The target was a predicted transcriptional regulator from Deinococcus, or possibly one domain of it. Its binding site comprised two stretches of the chain, both largely helical with adjoining loops.

Target sequence: MVAKTDKGPTESRVTFGRRLREERQKRQMTLEDLAEASGITWSYIAQVEVGRRNISVDNMHLLAAGVGVPLRELL

The binder was a nanobody of 117 residues, numbered here sequentially and not by an antibody scheme.

Starting sequence: QWQLVESGGGLVQAGGSLRLSCTASGFVSEILLMGWYRQTAGNEREWVAYIFSSGRTLYADSVKGRFTISRDNAKNTVYLQMNSLKPEDTAVYYCAAAARGELGFSWGQGTPVTVSS

Predicted structure:
């Protein structure tokens, strides 16, 4: 069965956080660097990267822009 | 809509220097981050350097000590001074930027740099 809409919030949250961290680390950015680039606090970003936050779509776009990739590459 | 326009690419001998520039044109809000990537045929774009609105800079290990990124916030322009160039630096160089409140990033068209031995 094709479950194209069966991306539970937990799966997407984990994938986004992991890929965000990977892209941040490729650029040698600290959490504070990404906070400056995105306008989102570093403590919030830390929790997002480990999948502990229910992040809004707009905040996901801001973080993706902060690491220089389109949001779709982090989902 | 706004655009990034690169210039300064060209052919240079190994050991030489080249300065790239990139200007944001059109309507744009505050640019939080500007930077450079480069790409060789058949490979993904490689991050080179970033500069934040605060002036903080970051460099890929392969260019540290040889490249210097700077920006002129009044002109929305970023520069990449490339010194001690090597043939391995041959690539198309792309400018990139993230602007406050924009839901994405922007790329320039690319400017080719060839470093001959």

All structures were computed, and every verdict on binding was drawn from those models, with nothing measured. Each step made one or two swaps in the template, meaning the best design up to that point.

## Step 1: Glu102Met and Phe105Thr

In the binder's CDR3, Glu102 grazed the target's Leu62 and Ala65, while Phe105 rested on its Gly68. Edited by Glu102Met and Phe105Thr, the binder was predicted to bind more strongly, and it became the template. Met102 remained peripheral, whereas Thr105 kept the Gly68 contact and added a hydrogen bond to the backbone of Ala65. That bond was a plausible cause, although this step alone could not separate the swaps.

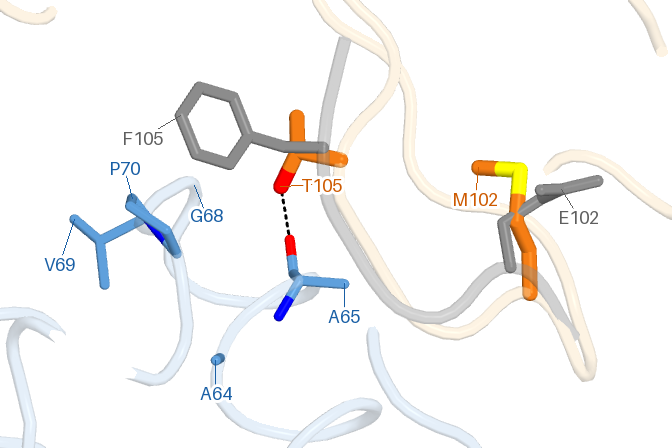
Phe105Thr and Glu102Met near target Ala64, Ala65 and Gly68, with old side chains gray, new ones orange and target residues blue. Here and below, any dashes link polar atoms that lie close in one sampled model; the text goes by what most predictions agree on, which may be fewer bonds.

## Step 2: Leu33Glu and Tyr59Arg

Leu33 in CDR1 lay against target Ala37, and Tyr59 in CDR2 brushed target Gln28. The computed effect of Leu33Glu with Tyr59Arg was highly unfavorable for binding. No reliable complex emerged. A carboxylate beside alanine's methyl group may have been costly to strip of water, but the arginine could also have contributed.

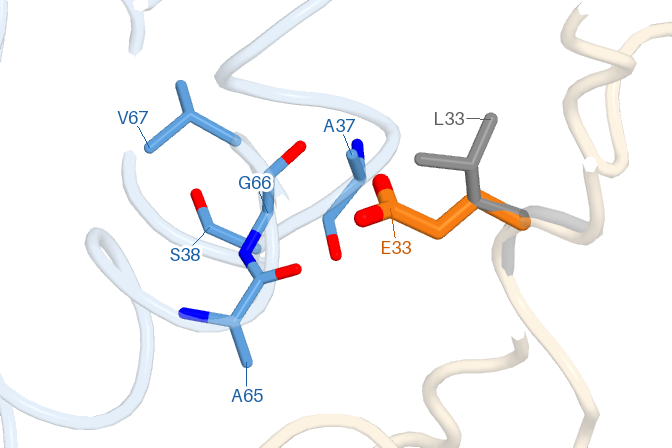
Leu33Glu, overlaid on the earlier pose, near target Ala37, Ser38 and Gly66.

## Step 3: Leu32Met and Phe52His

Leu32 in CDR1 also touched target Ala37, and Phe52 in CDR2 covered target Met29, Asp33 and Glu36. Carrying Leu32Met and Phe52His, the binder fell far short of the template in predicted binding. Its placement was uncertain. Either a more flexible chain or a more polar ring might have loosened the packing.

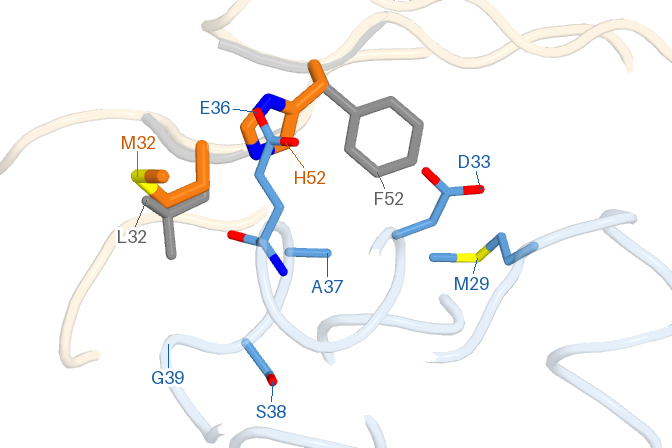
Phe52His and Leu32Met, overlaid on the earlier pose, near target Met29, Asp33, Glu36 and Ala37.

## Step 4: Met102Glu

The binder's Met102 only skimmed target Leu62 and Ala65. Once Met102Glu restored the original residue, the nanobody became a tighter binder in the model and took over as template. Glutamate made the same marginal contacts, which left the gain unexplained. The template now differed from the start by Phe105Thr alone, so that swap accounted for the improvement in step 1.

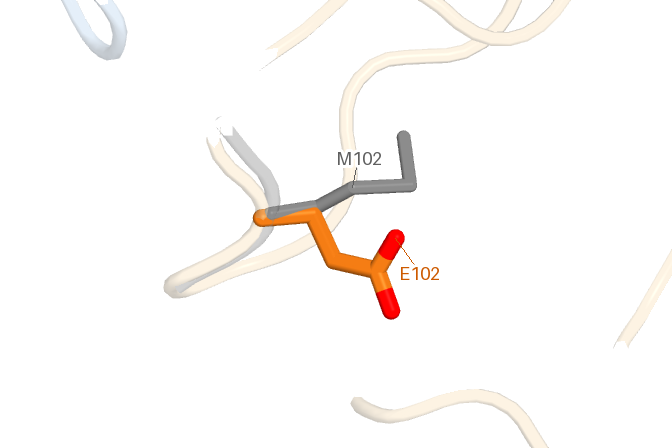
Met102Glu, with no target residue near enough to be drawn.

## Step 5: Leu103Lys and Thr105Phe

In CDR3, Leu103 nestled against target Asp58, His61 and Leu62, its backbone hydrogen-bonded to His61. Thr105 bonded to the backbone of target Ala65 and touched Gly68. With Leu103Lys and Thr105Phe, the binder was expected to bind much less strongly.

Lys103 formed a salt bridge with Asp58 and still touched Leu62, but left His61, while Phe105 met Ala65 without a hydrogen bond. The binder's Tyr37 gained contact with target Gly68 but lost its bonds to Arg27 and Val67. The new charge pair apparently could not repay these losses.

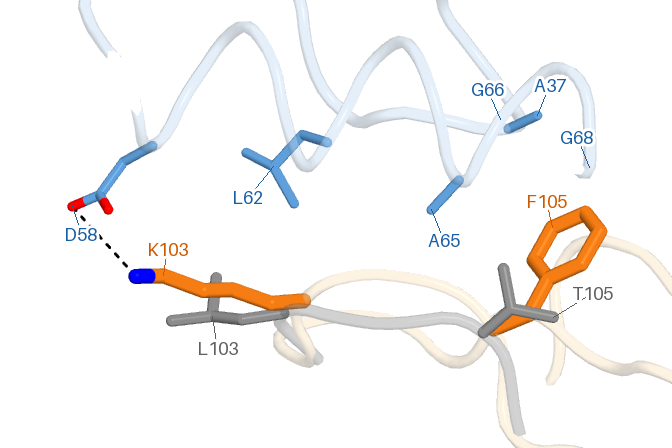
Leu103Lys and Thr105Phe near target Asp58, Leu62 and Ala65, with the old binder overlaid on the new pose.

## Step 6: Gly101Val

Gly101 in CDR3 made only glancing contact with target Leu62. The predicted effect of Gly101Val was strongly unfavorable. Valine found no stable partner, and although binder Ala98 now met target Ala65, contacts with target Gln28, Asp33 and Asp58 were lost elsewhere. Glycine probably allowed a loop shape that a branched residue could not adopt.

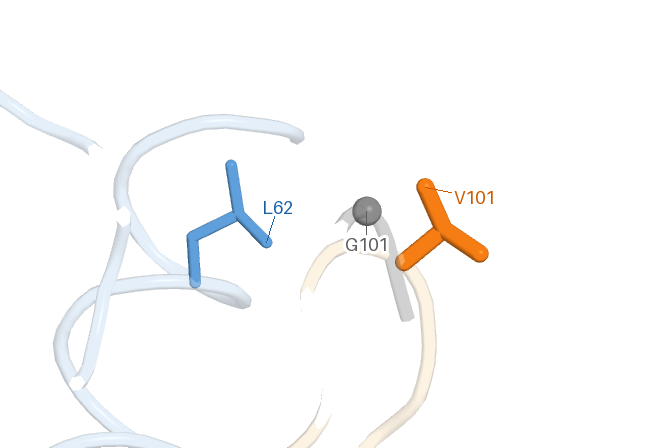
Gly101Val beside target Leu62.

## Step 7: Gly104Arg

Gly104, further along CDR3, scarcely reached target Ala65. The binder carrying Gly104Arg roughly matched the template in computed binding, and the swap was not kept. Arginine was equally marginal, and the backbone bond from binder Leu103 to target His61 disappeared. The position seemed to have room for a long side chain.

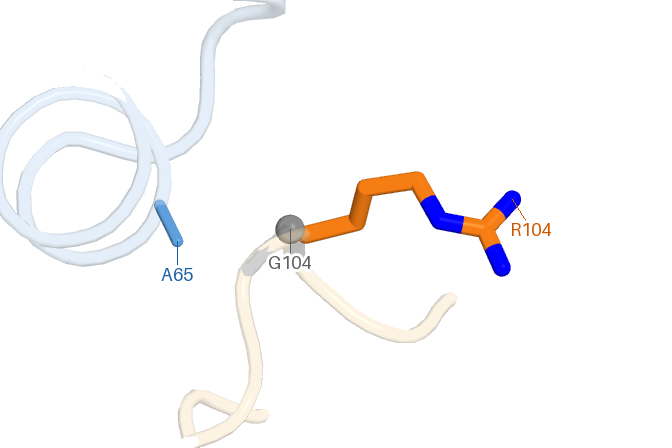
Gly104Arg beside target Ala65.

## Step 8: Leu103Trp

The binder's Leu103 occupied the patch formed by target Asp58, His61 and Leu62. Once Leu103Trp was introduced, the nanobody became a far weaker binder by prediction. It could not be positioned with confidence, but the rigid indole was plausibly too large for a space that suited leucine.

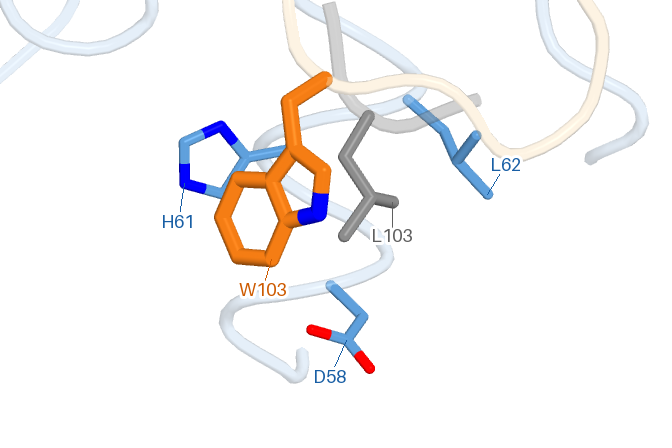
Leu103Trp with target Asp58, His61 and Leu62.

## Step 9: Tyr50Gln and Gly104Val

Tyr50 in CDR2 lay across target Arg27 and Met29, while Gly104 sat at the edge of target Ala65. Edited by Tyr50Gln and Gly104Val, the binder was predicted to bind much less strongly. No dependable pose resulted. Loss of the aromatic face was one likely cost, though valine may also have strained CDR3.

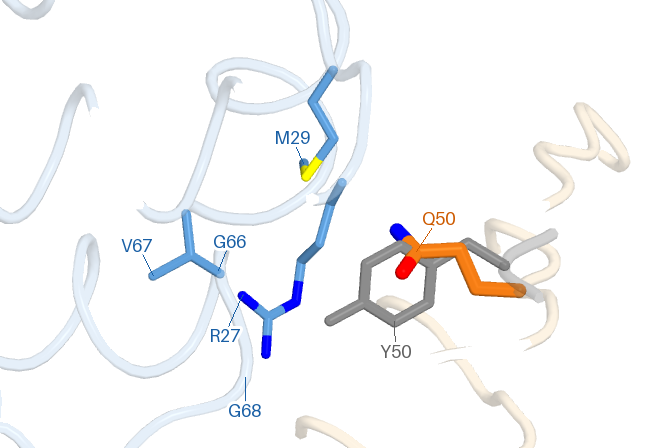
Tyr50Gln with target Arg27, Met29 and Val67.

## Step 10: Leu58Tyr and Glu102Trp

Leu58 in CDR2 pressed on target Met29, and Glu102 grazed target Leu62 and Ala65. Together, Leu58Tyr and Glu102Trp were computed to be very unfavorable for binding. The modelled arrangement was too uncertain to read, and either bulky ring could have crowded the interface.

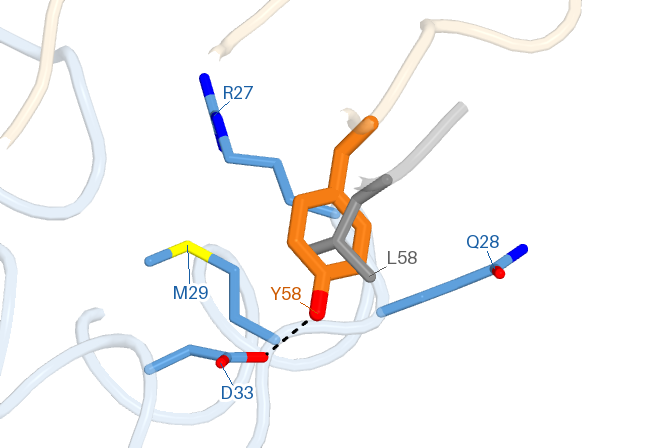
Leu58Tyr with target Arg27, Gln28, Met29 and Asp33.

## Step 11: Leu32Gln and Gly104Ala

The binder's Leu32 rested on target Ala37, and its Gly104 lightly touched target Ala65. Carrying Leu32Gln and Gly104Ala, the binder underperformed the template in predicted binding. Gln32 still met Ala37, but Ala104 had no lasting contact, and neighboring Leu103 lost its hold on target Asp58, His61 and Leu62. That loss probably outweighed a new bond from binder Tyr37 to the backbone of target Gly68, though neither swap could be singled out.

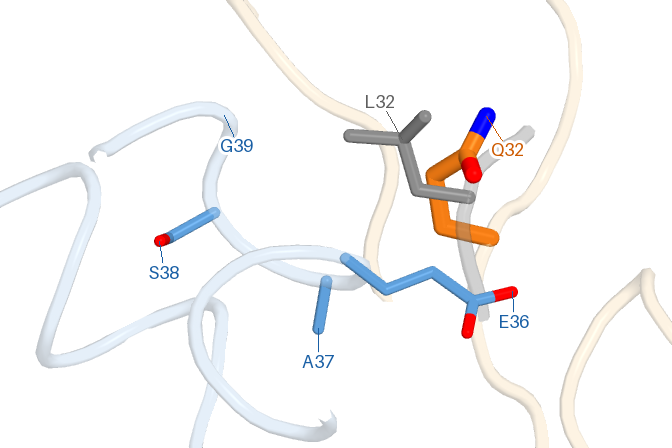
Leu32Gln with target Glu36, Ala37, Ser38 and Gly39.

## Step 12: Tyr50Val

The ring of binder Tyr50 spanned target Arg27 and Met29. Once Tyr50Val was made, the nanobody became a much weaker binder in the model. Valine held no steady contact, and the framework residues Tyr37 and Trp47 lost interactions with target Arg27, Val67 and Gln28. Hydrophobicity alone seemed insufficient without the ring's reach.

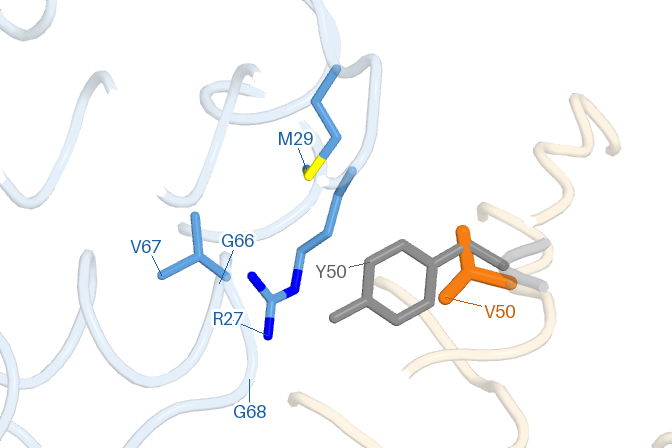
Tyr50Val with target Arg27, Met29 and Val67.

## Step 13: Tyr50Ser and Ser53Glu

In CDR2, Tyr50 covered target Arg27 and Met29, and Ser53 hydrogen-bonded to target Glu36. With Tyr50Ser and Ser53Glu, the binder was expected to bind far less strongly. Ser50 lost touch with the target, Glu53 hardly met Glu36, and binder Ser54 lost its backbone bond to that residue. Removing the ring could have sufficed, as step 12 suggested, and repulsion between the glutamates may have added to the cost.

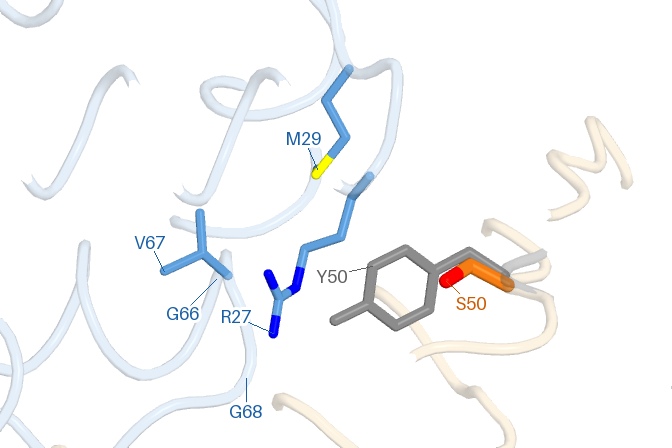
Tyr50Ser with target Arg27, Met29 and Val67.

## Step 14: Phe52Leu and Gly104Glu

The binder's Phe52 lay over target Met29, Asp33 and Glu36, while its Gly104 just reached target Ala65. The predicted effect of Phe52Leu with Gly104Glu was favorable, and both swaps entered the template.

Leu52 settled against target Asp33, Glu36 and Ala37, and binder Ser53 gained a backbone bond to Glu36. Glu104 hydrogen-bonded to target His61, although binder Tyr37 lost its packing against target Arg27. A closer fit to the helix, the new bond to histidine, or both could have supplied the gain.

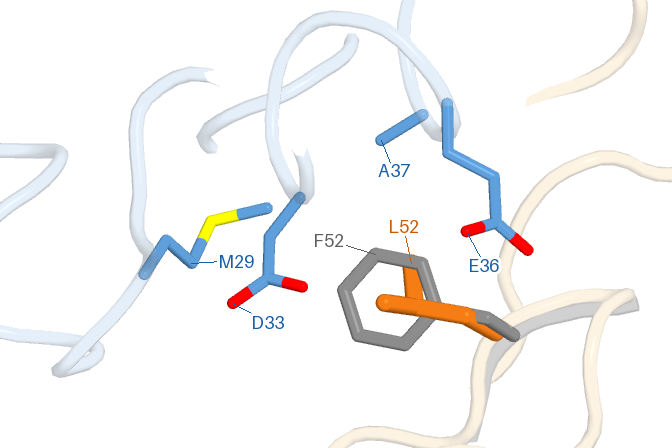
Phe52Leu with target Met29, Asp33, Glu36 and Ala37.

## Step 15: Tyr50Trp and Tyr59Arg

In this template, binder Tyr50 touched target Arg27 and Met29 and bonded to the backbone of Val67. The backbone of binder Tyr59 bonded to target Gln28. Carrying Tyr50Trp and Tyr59Arg, the binder fell far below the template in computed binding.

Trp50 met target Arg27 and Gly68 but gave up Met29 and the Val67 bond, while Arg59 only brushed Gln28. Despite some new contacts elsewhere, binder Thr105 lost its bond to target Ala65. Tyrosine's size and hydroxyl probably both mattered, but the arginine's share remained unknown.

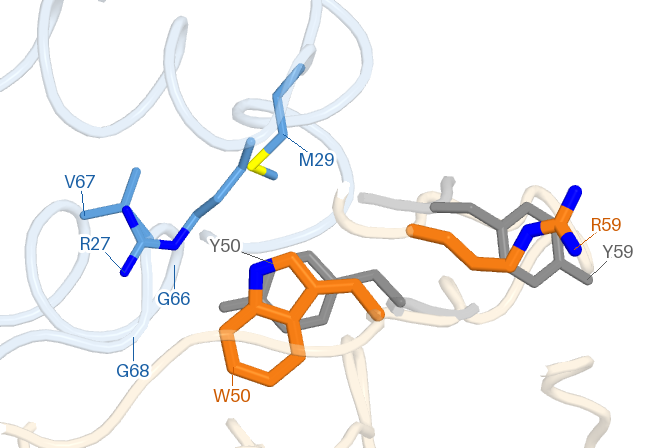
Tyr50Trp and Tyr59Arg with target Arg27, Met29, Val67 and Gly68.

## Step 16: Leu32Ile and Arg56Thr

The binder's Leu32 leaned on target Ala37 and Ser38, and Arg56 in CDR2 formed a salt bridge with target Asp33. Once Leu32Ile and Arg56Thr were introduced, predicted binding became far weaker. No trustworthy pose remained. Threonine could not replace the charge pair, a likely penalty, though isoleucine's different branching may also have counted.

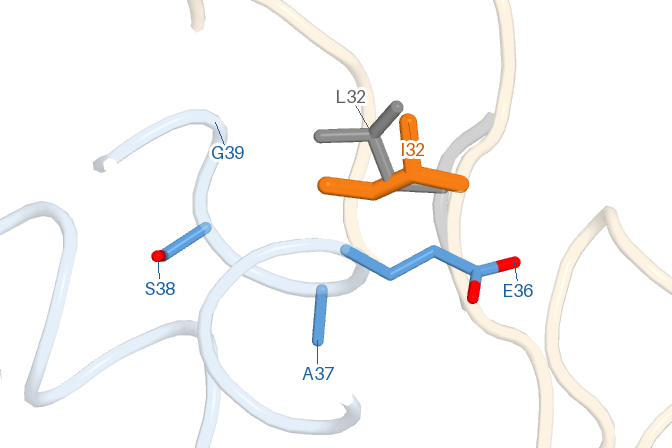
Leu32Ile, overlaid on the earlier pose, near target Glu36, Ala37 and Ser38.

## What the predictions favored

The best design was the template from step 14, which carried Phe52Leu, Gly104Glu and Phe105Thr and was predicted to bind far better than the start.

Final sequence: QWQLVESGGGLVQAGGSLRLSCTASGFVSEILLMGWYRQTAGNEREWVAYILSSGRTLYADSVKGRFTISRDNAKNTVYLQMNSLKPEDTAVYYCAAAARGELETSWGQGTPVTVSS

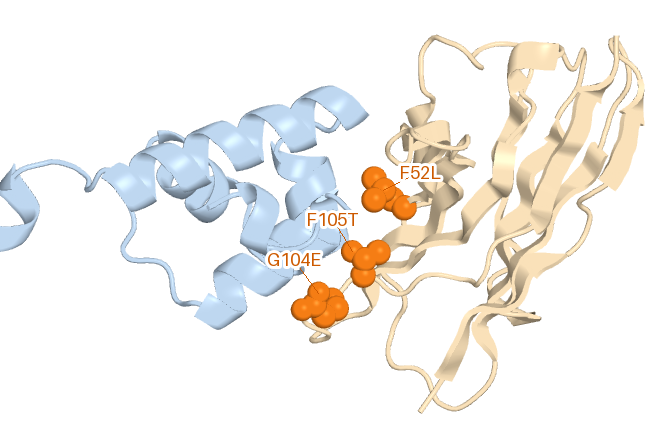
The final complex, with the target pale blue, the binder pale orange and the side chains that differ from the start as orange spheres.

In this confidently modelled complex, CDR2 carried much of the interface. The predictions favored tyrosine at binder position 50, lying across target Arg27 and Met29 and bonding to the Val67 backbone. The best design set leucines at 32, 33 and 52 around target Ala37, and another at 58 on target Met29. Its Ser53 and Ser54 bonded to target Glu36, and its Arg56 paired with target Asp33. The framework also took part, with Tyr37, Trp47, Asp61 and Lys64 engaging target Arg27 or Gln28.

In CDR3, the predictions favored glycine at 101, glutamate over methionine at 102, and leucine at 103 against target Asp58, His61 and Leu62. At 105, they preferred threonine, able to bond to the target backbone, over phenylalanine. Glu104 gave target His61 a partner, but its benefit was seen only together with Leu52.

The clearest changes to avoid, by prediction, were valine at binder position 50 or 101 and tryptophan at 103. Paired swaps also cautioned against acids at 33 or 53, lysine at 103, and loss of the positive charge at 56. Overall, the models favored moderately sized nonpolar side chains and well-placed polar partners around one tyrosine ring, and no variant that added aromatic bulk improved on its template.